The target was a bacterial DUF2188 domain-containing protein. Its binding site spanned several strands and the adjoining loops, mixing hydrophobic side chains with histidines and charged groups.

Target sequence: MSKNIHITPREKGWAVKIEGNQKASKVLPTQQEAIEAGRQKAKDNHSELLIHSKDGKINRRDSFGNDNFPPRG

Starting binder, a nanobody: QVQLVESGGGMVQPGGSLRLSCAASGFTGRVNVDSWVRRAPGKGPEWVSVISYDGSFYSYADSVEGRFTISRDNAKNTLYLQMNSLKPEDTALYYCARDERRGRDTSRYWGQGTQVTVSS

A model of the two together, with the target as the first chain:
Amino acid sequence: MSKNIHITPREKGWAVKIEGNQKASKVLPTQQEAIEAGRQKAKDNHSELLIHSKDGKINRRDSFGNDNFPPRG
Amino acid sequence: QVQLVESGGGMVQPGGSLRLSCAASGFTGRVNVDSWVRRAPGKGPEWVSVISYDGSFYSYADSVEGRFTISRDNAKNTLYLQMNSLKPEDTALYYCARDERRGRDTSRYWGQGTQVTVSS
């Protein structure tokens, strides 16, 4: 139900995409810039940030709807 | 007990089409995303496409956008990759992967891969 935020690689830069929107909200030159923008959107949506790497791994997840939960693993 | 099994690979001429399937079984958690990732000979893994469980998010690597279509059939617990206009560069072992959520825990699972070979 919450609209998660995805950071995906592009040939030139990194896309910030909100679930439900077919267009990227932003395409930024570096992964760090895209992560910073995506974190703000995840905060606003009370959702998760999923960061997709070029090799297909999900390197990082931040949750802003469950900030009080103890970390796992 | 959890399992991802890819199928549909094979040999095809340039310009041809293939449809890959990934059958999932034994999963009891909530799917965040399912992905296709490929490994070409002599190269490391390269993501190809990703889709959320309800299909509200999907994305493609620039190299395949417009040619490949990711989809899912949740009733069959199956992920698909329709590959059109295939090029020799698409030759690779194609894996599906599932990012599953169980409460606060997340896990990622991989299939064994299915080989796609594009050559004359």
């Amino acid at each position: 139900m919450s609209k998660n935020i995805h950071i995906t690689p592009r040939e030139k830069g990194w896309a910030v995409k909100i679930e439900g929107n077919q267009k990227a909200s932003k395409v930024l030159p570096t992964q760090q810039e895209a992560i910073e923008a995506g974190r703000q959107k995840a905060k606003d949506n009370h959702s998760e940030l999923l960061i997709h790497s070029k090799d297909g791994k999900i390197n990082r997840r931040d949750s802003f709807g469950n900030d009080n939960f103890p970390p796992r693993g | 007990q959890v399992q991802l099994v890819e199928s549909g690979g094979g040999m095809v001429q340039p310009g041809g089409s293939l449809r890959l399937s990934c059958a999932a079984s034994g999963f009891t958690g909530r799917v965040n995303v399912d992905s296709w990732v490929r490994r070409a000979p002599g190269k490391g893994p390269e993501w190809v496409s990703v889709i959320s469980y309800d299909g509200s998010f999907y994305s493609y690597a620039d190299s395949v956008e417009g040619r490949f279509t990711i989809s899912r059939d949740n009733a069959k617990n199956t992920l698909y990759l329709q590959m059109n206009s295939l090029k020799p560069e698409d030759t690779a072992l194609y894996y599906c992967a599932r990012d599953e959520r169980r409460g606060r825990d997340t896990s990622r699972y991989w299939g064994q891969g299915t080989q796609v070979t594009v050559s004359s």

All structures and outcomes here were computed, and none was measured. Numbering is sequential along each chain and follows no antibody scheme.

The starting binder met the site through its framework and two of its three variable loops, CDR2 and CDR3. Each trial edited the parent sequence, meaning the best binder up to that point.

## Trial 1: position 99

The edit was phenylalanine in place of Asp99, a CDR3 residue that rested against target Ile58 and formed a salt bridge with target Arg61. Carrying phenylalanine, the binder was predicted to bind more strongly than the parent sequence, and the edit was kept. The ring touched both Leu50 and Ile58 of the target. Covering this hydrophobic pair was probably worth more than the salt bridge.

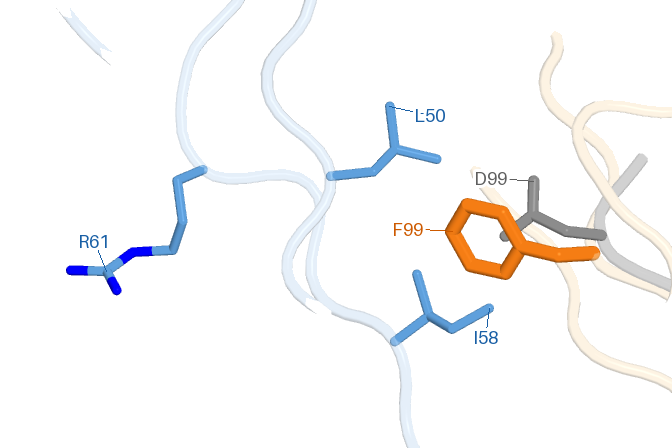
Phenylalanine (orange) in place of binder Asp99 (gray), with target Leu50, Ile58 and Arg61 (blue). These views use one predicted model apiece and draw its polar contacts as dashes; a bond that most other predictions lack is treated as absent in the text.

## Trial 2: positions 57 and 59

CDR2 received tyrosine in place of Phe57 and arginine in place of Ser59. Phe57 lay against target His6, Thr8, Lys17 and Glu19, while Ser59 grazed Thr8 and Lys17. The bottom line was much poorer predicted binding, and the pair was dropped. The variant could not be placed confidently on the target, so no contacts could explain the loss.

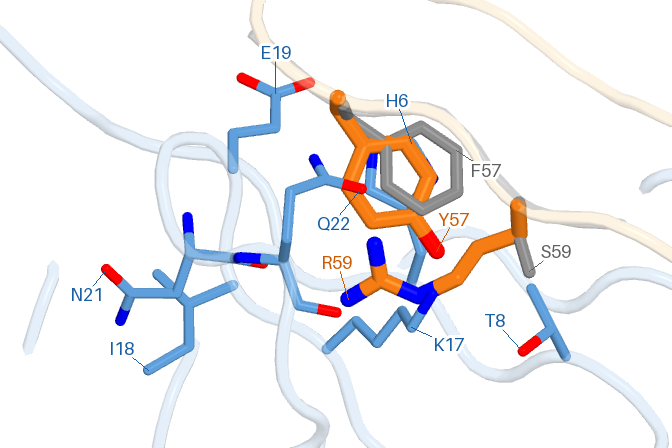
Tyrosine and arginine in place of binder Phe57 and Ser59, laid onto the parent's pose, with target His6, Thr8, Lys17 and Glu19.

## Trial 3: positions 58 and 108

The edits were isoleucine in place of Tyr58 in CDR2 and glutamine in place of Arg108 in CDR3. The Tyr58 backbone hydrogen-bonded to target Lys17; Arg108 bonded to the backbone of target Gly56 and leaned on target Ile58. Against the target, the variant was predicted to perform better than the parent sequence, and both edits were carried forward.

Binder Ile58 kept the backbone bond, while Gln108 hydrogen-bonded to the target backbone at both Gly56 and Ile58. An amide can donate and accept hydrogen bonds, which probably suited this exposed strand, although neither edit was tested alone.

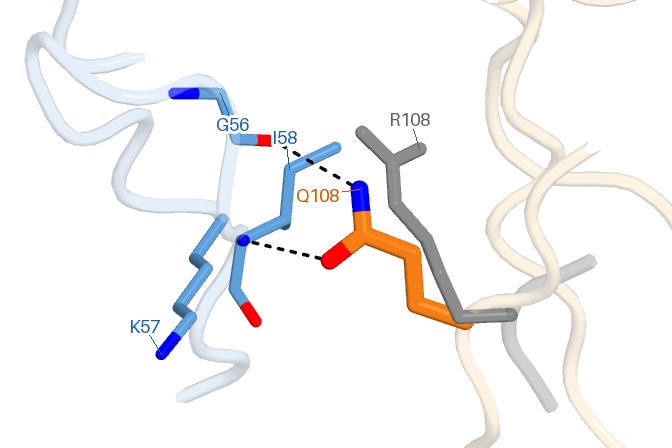
Glutamine in place of binder Arg108, with target Gly56, Lys57 and Ile58.

## Trial 4: positions 50 and 59

This trial put methionine in place of Val50 and tyrosine in place of Ser59, both in CDR2. Val50 sat against target His52, and Ser59 only brushed target Thr8. For predicted binding, the pair was strongly detrimental and was discarded. No reliable pose emerged, so crowding by the larger side chains remained a guess.

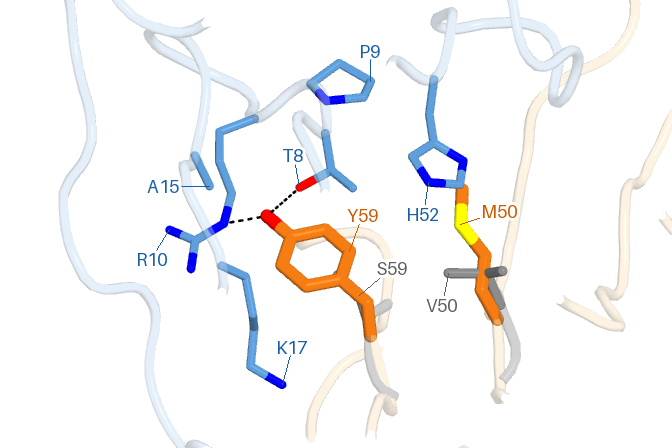
Methionine and tyrosine in place of binder Val50 and Ser59, with target Thr8, Pro9, Lys17 and His52.

## Trial 5: positions 33 and 101

The edits were tyrosine in place of Val33 in CDR1 and asparagine in place of Arg101 in CDR3. Val33 scarcely reached target His6, His52 and Ile58. Arg101 formed a salt bridge with target Glu48 but lay near the like charge of target Arg60. In this variant, the modelled bond with the target was stronger than in the parent sequence, and both edits were kept.

Tyr33 hydrogen-bonded to target Asn4 and Glu19 and lay against His6, Glu19 and Leu50. Asn101 hydrogen-bonded to both Glu48 and Arg60 of the target. Filling underused space and relieving charge repulsion may each have contributed.

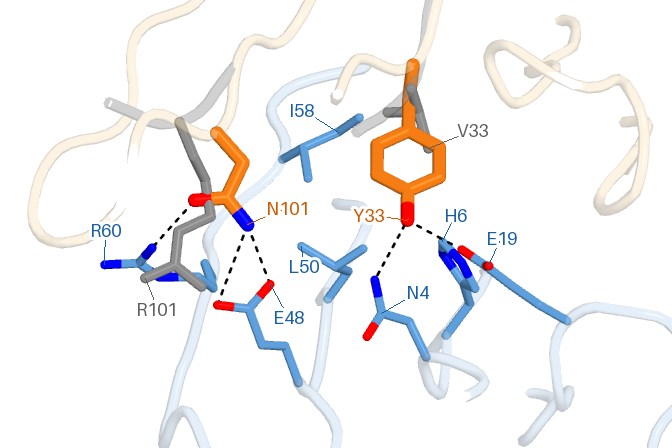
Tyrosine and asparagine in place of binder Val33 and Arg101, with target Asn4, His6, Glu19, Glu48, Leu50 and Arg60.

## Trial 6: positions 33 and 101

Next came arginine in place of Tyr33 and serine in place of Asn101, whose hydrogen bonds went to target Asn4 and Glu19, and to Glu48 and Arg60, respectively. Versus the parent sequence, the variant was predicted to be much the weaker binder and was set aside. The pose shifted, leaving Arg33 against target His52 and Ser101 just within reach of target Arg61. Losing both sets of hydrogen bonds, along with the contact between binder Phe99 and target Leu50, was the likely cause.

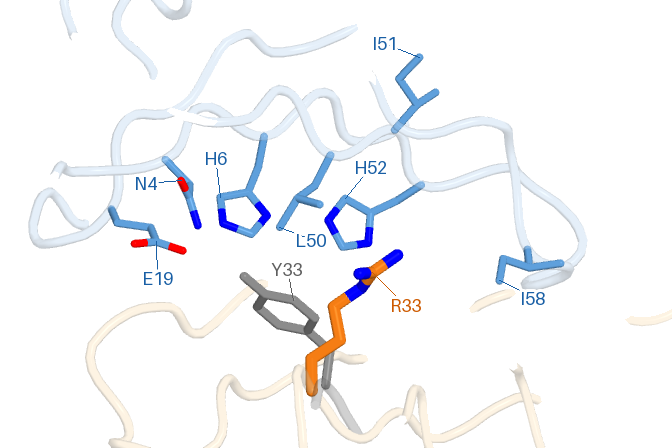
Arginine in place of binder Tyr33, with target Asn4, His6, Glu19, Leu50 and His52.

## Trial 7: position 57

The single edit was tryptophan in place of Phe57, which lay against target His6, Lys17 and Glu19. Carrying tryptophan, the binder was expected to bind more weakly than the parent sequence, which was retained. The larger ring touched the same residues, but binder Ser56 lost its backbone hydrogen bond with target Gly20. The extra bulk may have nudged CDR2 aside.

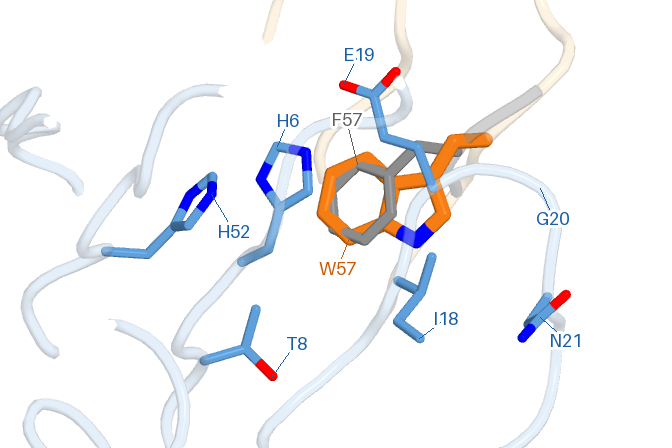
Tryptophan in place of binder Phe57, with target His6, Glu19 and Gly20.

## Trial 8: positions 104 and 108

CDR3 received methionine in place of Arg104 and glycine in place of Gln108. The Arg104 backbone bonded to target Arg60, and Gln108 to the target backbone at Gly56 and Ile58. The bottom line was far poorer computed binding, and neither edit was kept. Met104 lay on target Ile58 and Arg60, but Gly108 made no lasting contact, and binder Phe99 parted from target Leu50. Removing the amide and adding flexibility may have loosened the loop.

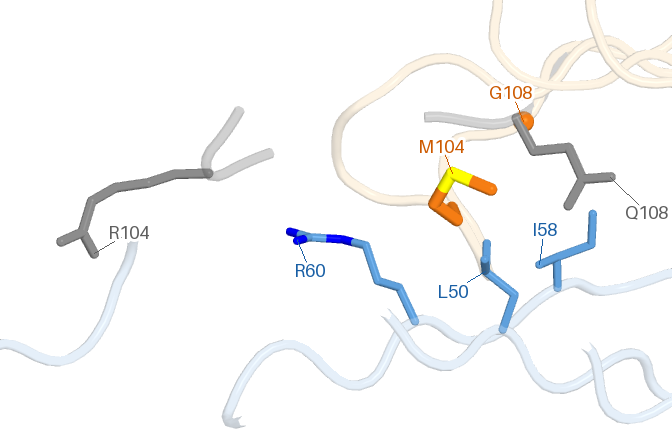
Methionine and glycine in place of binder Arg104 and Gln108, with the parent laid onto the new pose beside target Leu50, Ile58 and Arg60.

## Trial 9: positions 56 and 59

The edits were asparagine in place of Ser56 and tyrosine in place of Ser59. Ser56 shared a backbone hydrogen bond with target Gly20, while Ser59 skimmed target Thr8 and Lys17. Against the target, the variant was predicted to perform far worse than the parent sequence and was dropped. Tyr59 settled against target Lys17, but Asn56 lacked the bond to Gly20. The new packing apparently could not make up for a disturbed backbone pairing.

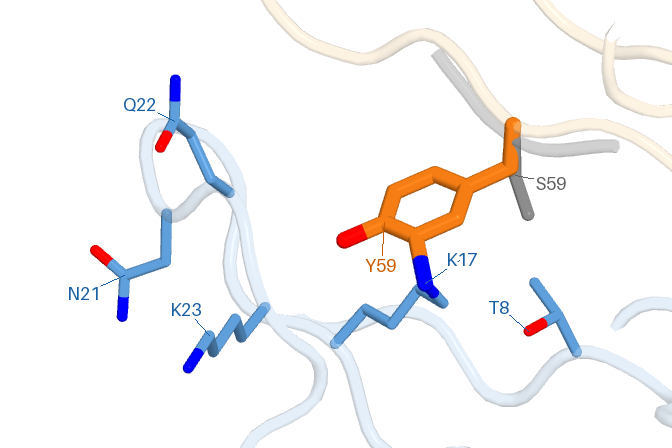
Tyrosine in place of binder Ser59, with target Thr8, Lys17 and Gln22.

## Trial 10: positions 99 and 108

This trial put isoleucine in place of Phe99, which covered target Leu50 and Ile58, and tyrosine in place of Gln108, which bonded to target Gly56 and Ile58. For modelled binding, the pair was highly detrimental and was rejected. Ile99 reached only target Ile58. Tyr108 kept the Gly56 bond and leaned on target Lys57, but lost the Ile58 bond. Either shortfall could have mattered, as could the loss of other CDR3 contacts with target Glu48 and Arg60.

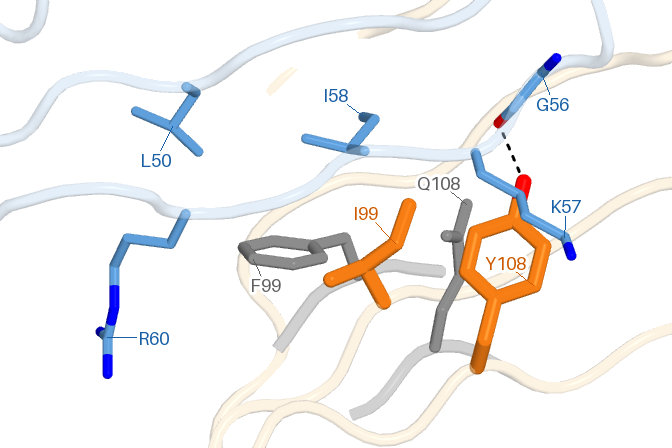
Isoleucine and tyrosine in place of binder Phe99 and Gln108, with target Leu50, Gly56, Lys57 and Ile58.

## Trial 11: position 99

Aspartate in place of Phe99 returned the starting residue to the position over target Leu50 and Ile58. In this variant, the predicted bond with the target was weaker than in the parent sequence, so phenylalanine stayed. Asp99 touched target Ile58 and formed a salt bridge with target Arg60, but missed Leu50, and binder Asn101 lost its hydrogen bonds. The carboxylate probably gave up hydrophobic cover while competing with Asn101 for Arg60.

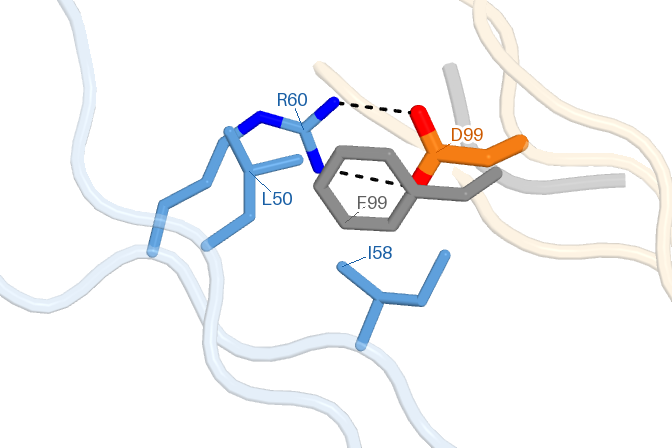
Aspartate in place of binder Phe99, with target Leu50, Ile58 and Arg60.

## Trial 12: positions 99 and 108

Isoleucine in place of Phe99 was now paired with valine in place of Gln108, replacing the ring on target Leu50 and Ile58 and the amide bonded to the target backbone. Versus the parent sequence, the variant was computed to be by far the weaker binder and was discarded. Its pose was too uncertain to supply a reason, although a valine side chain cannot make glutamine's hydrogen bonds.

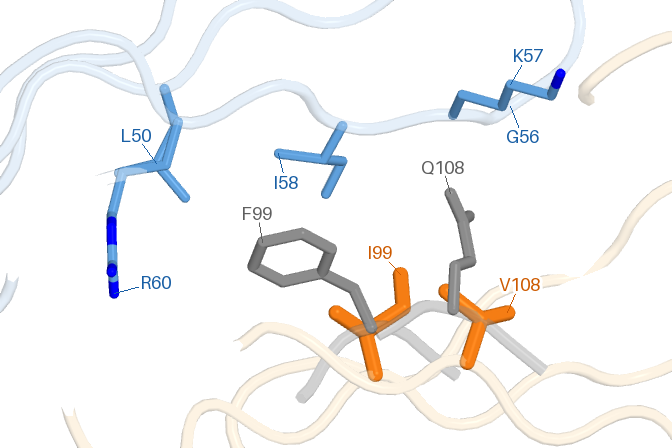
Isoleucine and valine in place of binder Phe99 and Gln108, with target Leu50, Gly56 and Ile58.

## Trial 13: positions 57 and 104

The edits put tryptophan in place of both Phe57, which touched target His6, Lys17 and Glu19, and Arg104, whose backbone bonded to target Arg60. Carrying both, the binder was predicted to be weaker than the parent sequence, which stood. Trp57 additionally reached target His52, but binder Ser56 again lost its bond with target Gly20, and Trp104 hardly met Arg60. The lost backbone bonds probably outweighed the added contact.

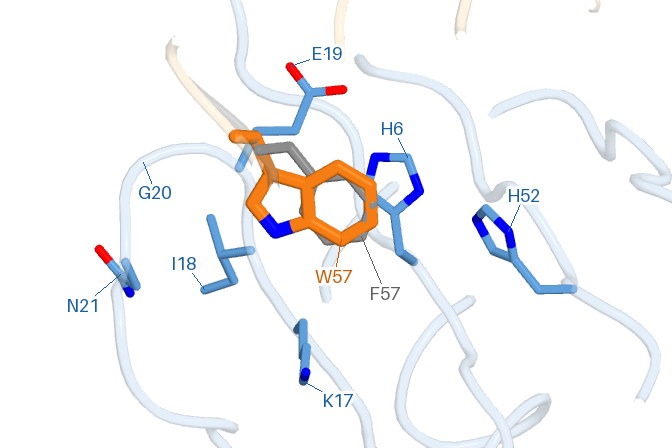
Tryptophan in place of binder Phe57, with target His6, Lys17, Glu19, Gly20 and His52.

## Trial 14: positions 33 and 99

This trial combined phenylalanine in place of Tyr33 with aspartate in place of Phe99. Both old residues touched target Leu50, and Tyr33 also bonded to target Asn4 and Glu19. The bottom line was much poorer expected binding, and the pair was dropped. Phe33 lay on target His6, Leu50 and Ile58 without hydrogen bonds, while Asp99 paired with target Arg60. Aspartate alone had cost less, which suggested that the tyrosine hydroxyl mattered.

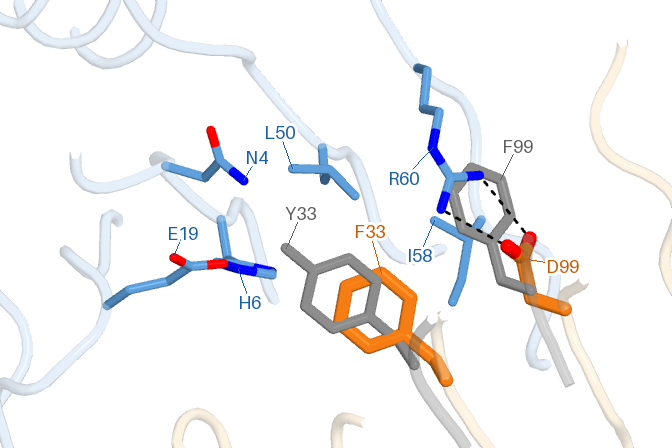
Phenylalanine and aspartate in place of binder Tyr33 and Phe99, with target Asn4, Glu19, Leu50 and Arg60.

## Trial 15: positions 106 and 108

CDR3 received serine in place of Thr106, which rested on target Arg60, and aspartate in place of Gln108, which bonded to target Gly56 and Ile58. Against the target, the variant performed worse than the parent sequence in the prediction and was not kept. Ser106 only grazed target Arg60, and Asp108 only grazed target Ile58. Both side chains were probably too short, and a carboxylate cannot donate hydrogen bonds.

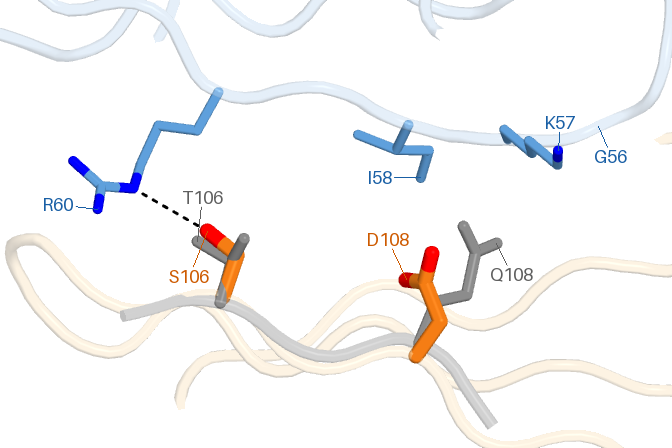
Serine and aspartate in place of binder Thr106 and Gln108, with target Gly56, Ile58 and Arg60.

## Trial 16: positions 35 and 104

The edits were tyrosine in place of Ser35, a CDR1 residue brushing target Ile58, and lysine in place of Arg104, whose backbone bonded to target Arg60. For predicted binding, the pair was severely detrimental and was set aside. Lys104 preserved the backbone bond and Tyr35 pressed against target Ile58, but binder Gln108 lost its bond to target Gly56. The new ring may have crowded the glutamine, though the contacts did not fully explain so large a loss.

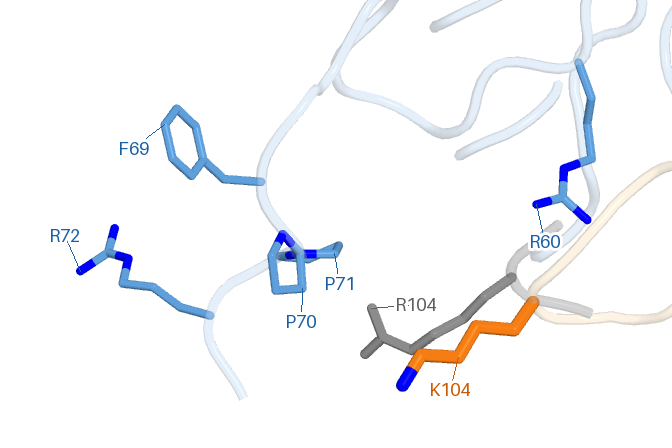
Lysine in place of binder Arg104, with target Arg60, Phe69 and Arg72.

## Trial 17: position 99

The edit was glutamine in place of Phe99, the ring over target Leu50 and Ile58. In this variant, the computed bond with the target was far weaker than in the parent sequence, which was retained. Gln99 hydrogen-bonded to the backbone of target Ile58 but covered neither side chain, and neighboring CDR3 residues lost contacts with target Glu48 and Arg60. Phenylalanine probably both buried the hydrophobic patch and helped position the loop.

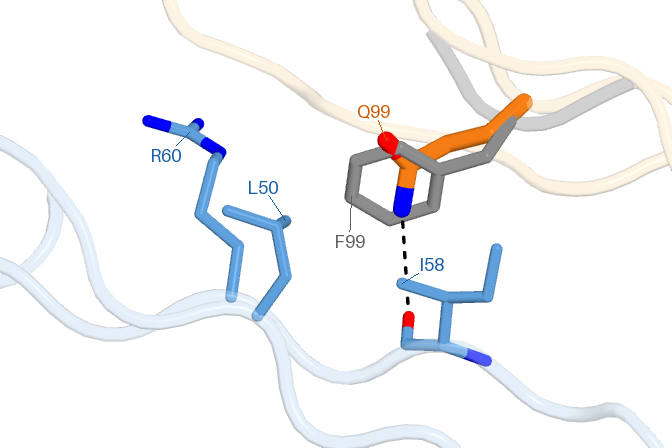
Glutamine in place of binder Phe99, with target Leu50, Ile58 and Arg60.

## Trial 18: positions 59 and 108

This trial put leucine in place of Ser59, which skimmed target Thr8 and Lys17, and tyrosine in place of Gln108, which bonded to target Gly56 and Ile58. Versus the parent sequence, the variant was predicted to be much the weaker binder and was rejected. Leu59 made fuller contact with target Thr8 and Lys17, but binder Ser56 lost its bond with target Gly20. Tyr108 again exchanged the target Ile58 bond for contact with Lys57. Added bulk seemed to come at the expense of bonds to the target backbone.

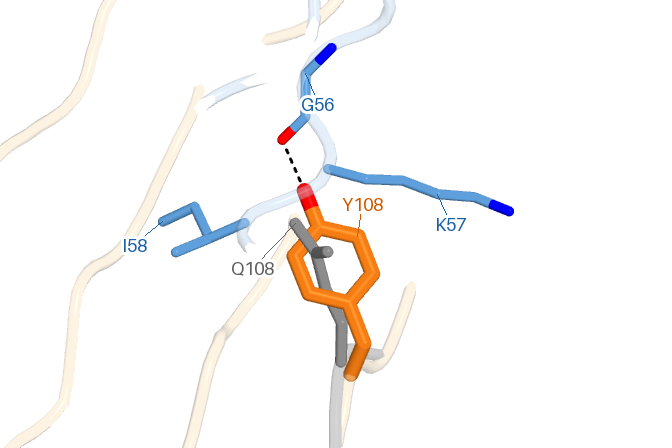
Tyrosine in place of binder Gln108, with target Gly56, Lys57 and Ile58.

## What the predictions favored

The best design was that of trial 5, carrying Tyr33, Ile58, Phe99, Asn101 and Gln108. It was predicted to bind far better than the start, with a confidently modelled interface.

Final sequence: QVQLVESGGGMVQPGGSLRLSCAASGFTGRVNYDSWVRRAPGKGPEWVSVISYDGSFISYADSVEGRFTISRDNAKNTLYLQMNSLKPEDTALYYCARFENRGRDTSQYWGQGTQVTVSS

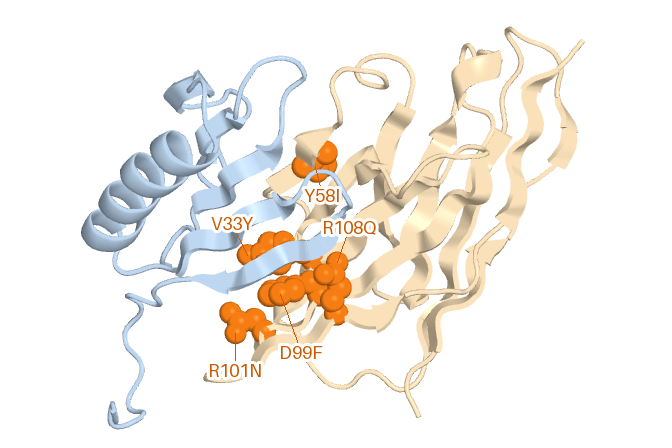
The final complex, with the target in pale blue, the binder in pale orange and side chains that differ from the start as orange spheres.

The predictions favored two aromatic side chains around the target's hydrophobic patch: phenylalanine at binder position 99, covering target Leu50 and Ile58, and tyrosine at 33, touching Leu50 while hydrogen-bonding to target Asn4 and Glu19. Neutral amides were favored nearby, with Asn101 bridging the opposite charges of target Glu48 and Arg60, and Gln108 reaching the target backbone at Gly56 and Ile58. Of these four positions, only 99 was tested alone.

The rest of the interface came from the starting binder. In CDR2, Val50 met target His52, Ser56 paired with target Gly20, and Phe57 suited target His6, Lys17 and Glu19 better than tryptophan did. Framework Pro45, Trp47 and Asp62 held the target around Pro9 to Glu11 and Lys54 to Gly56, while Thr106 and the backbone of Gly103 and Arg104 came to engage target Arg60.

The predictions disfavored aspartate or glutamine at binder position 99 and, in paired edits, every replacement of Tyr33 or Gln108 and every enlargement of Ser35, Val50, Ser56 or Ser59. They also argued against gaining side-chain contact at the price of a backbone hydrogen bond.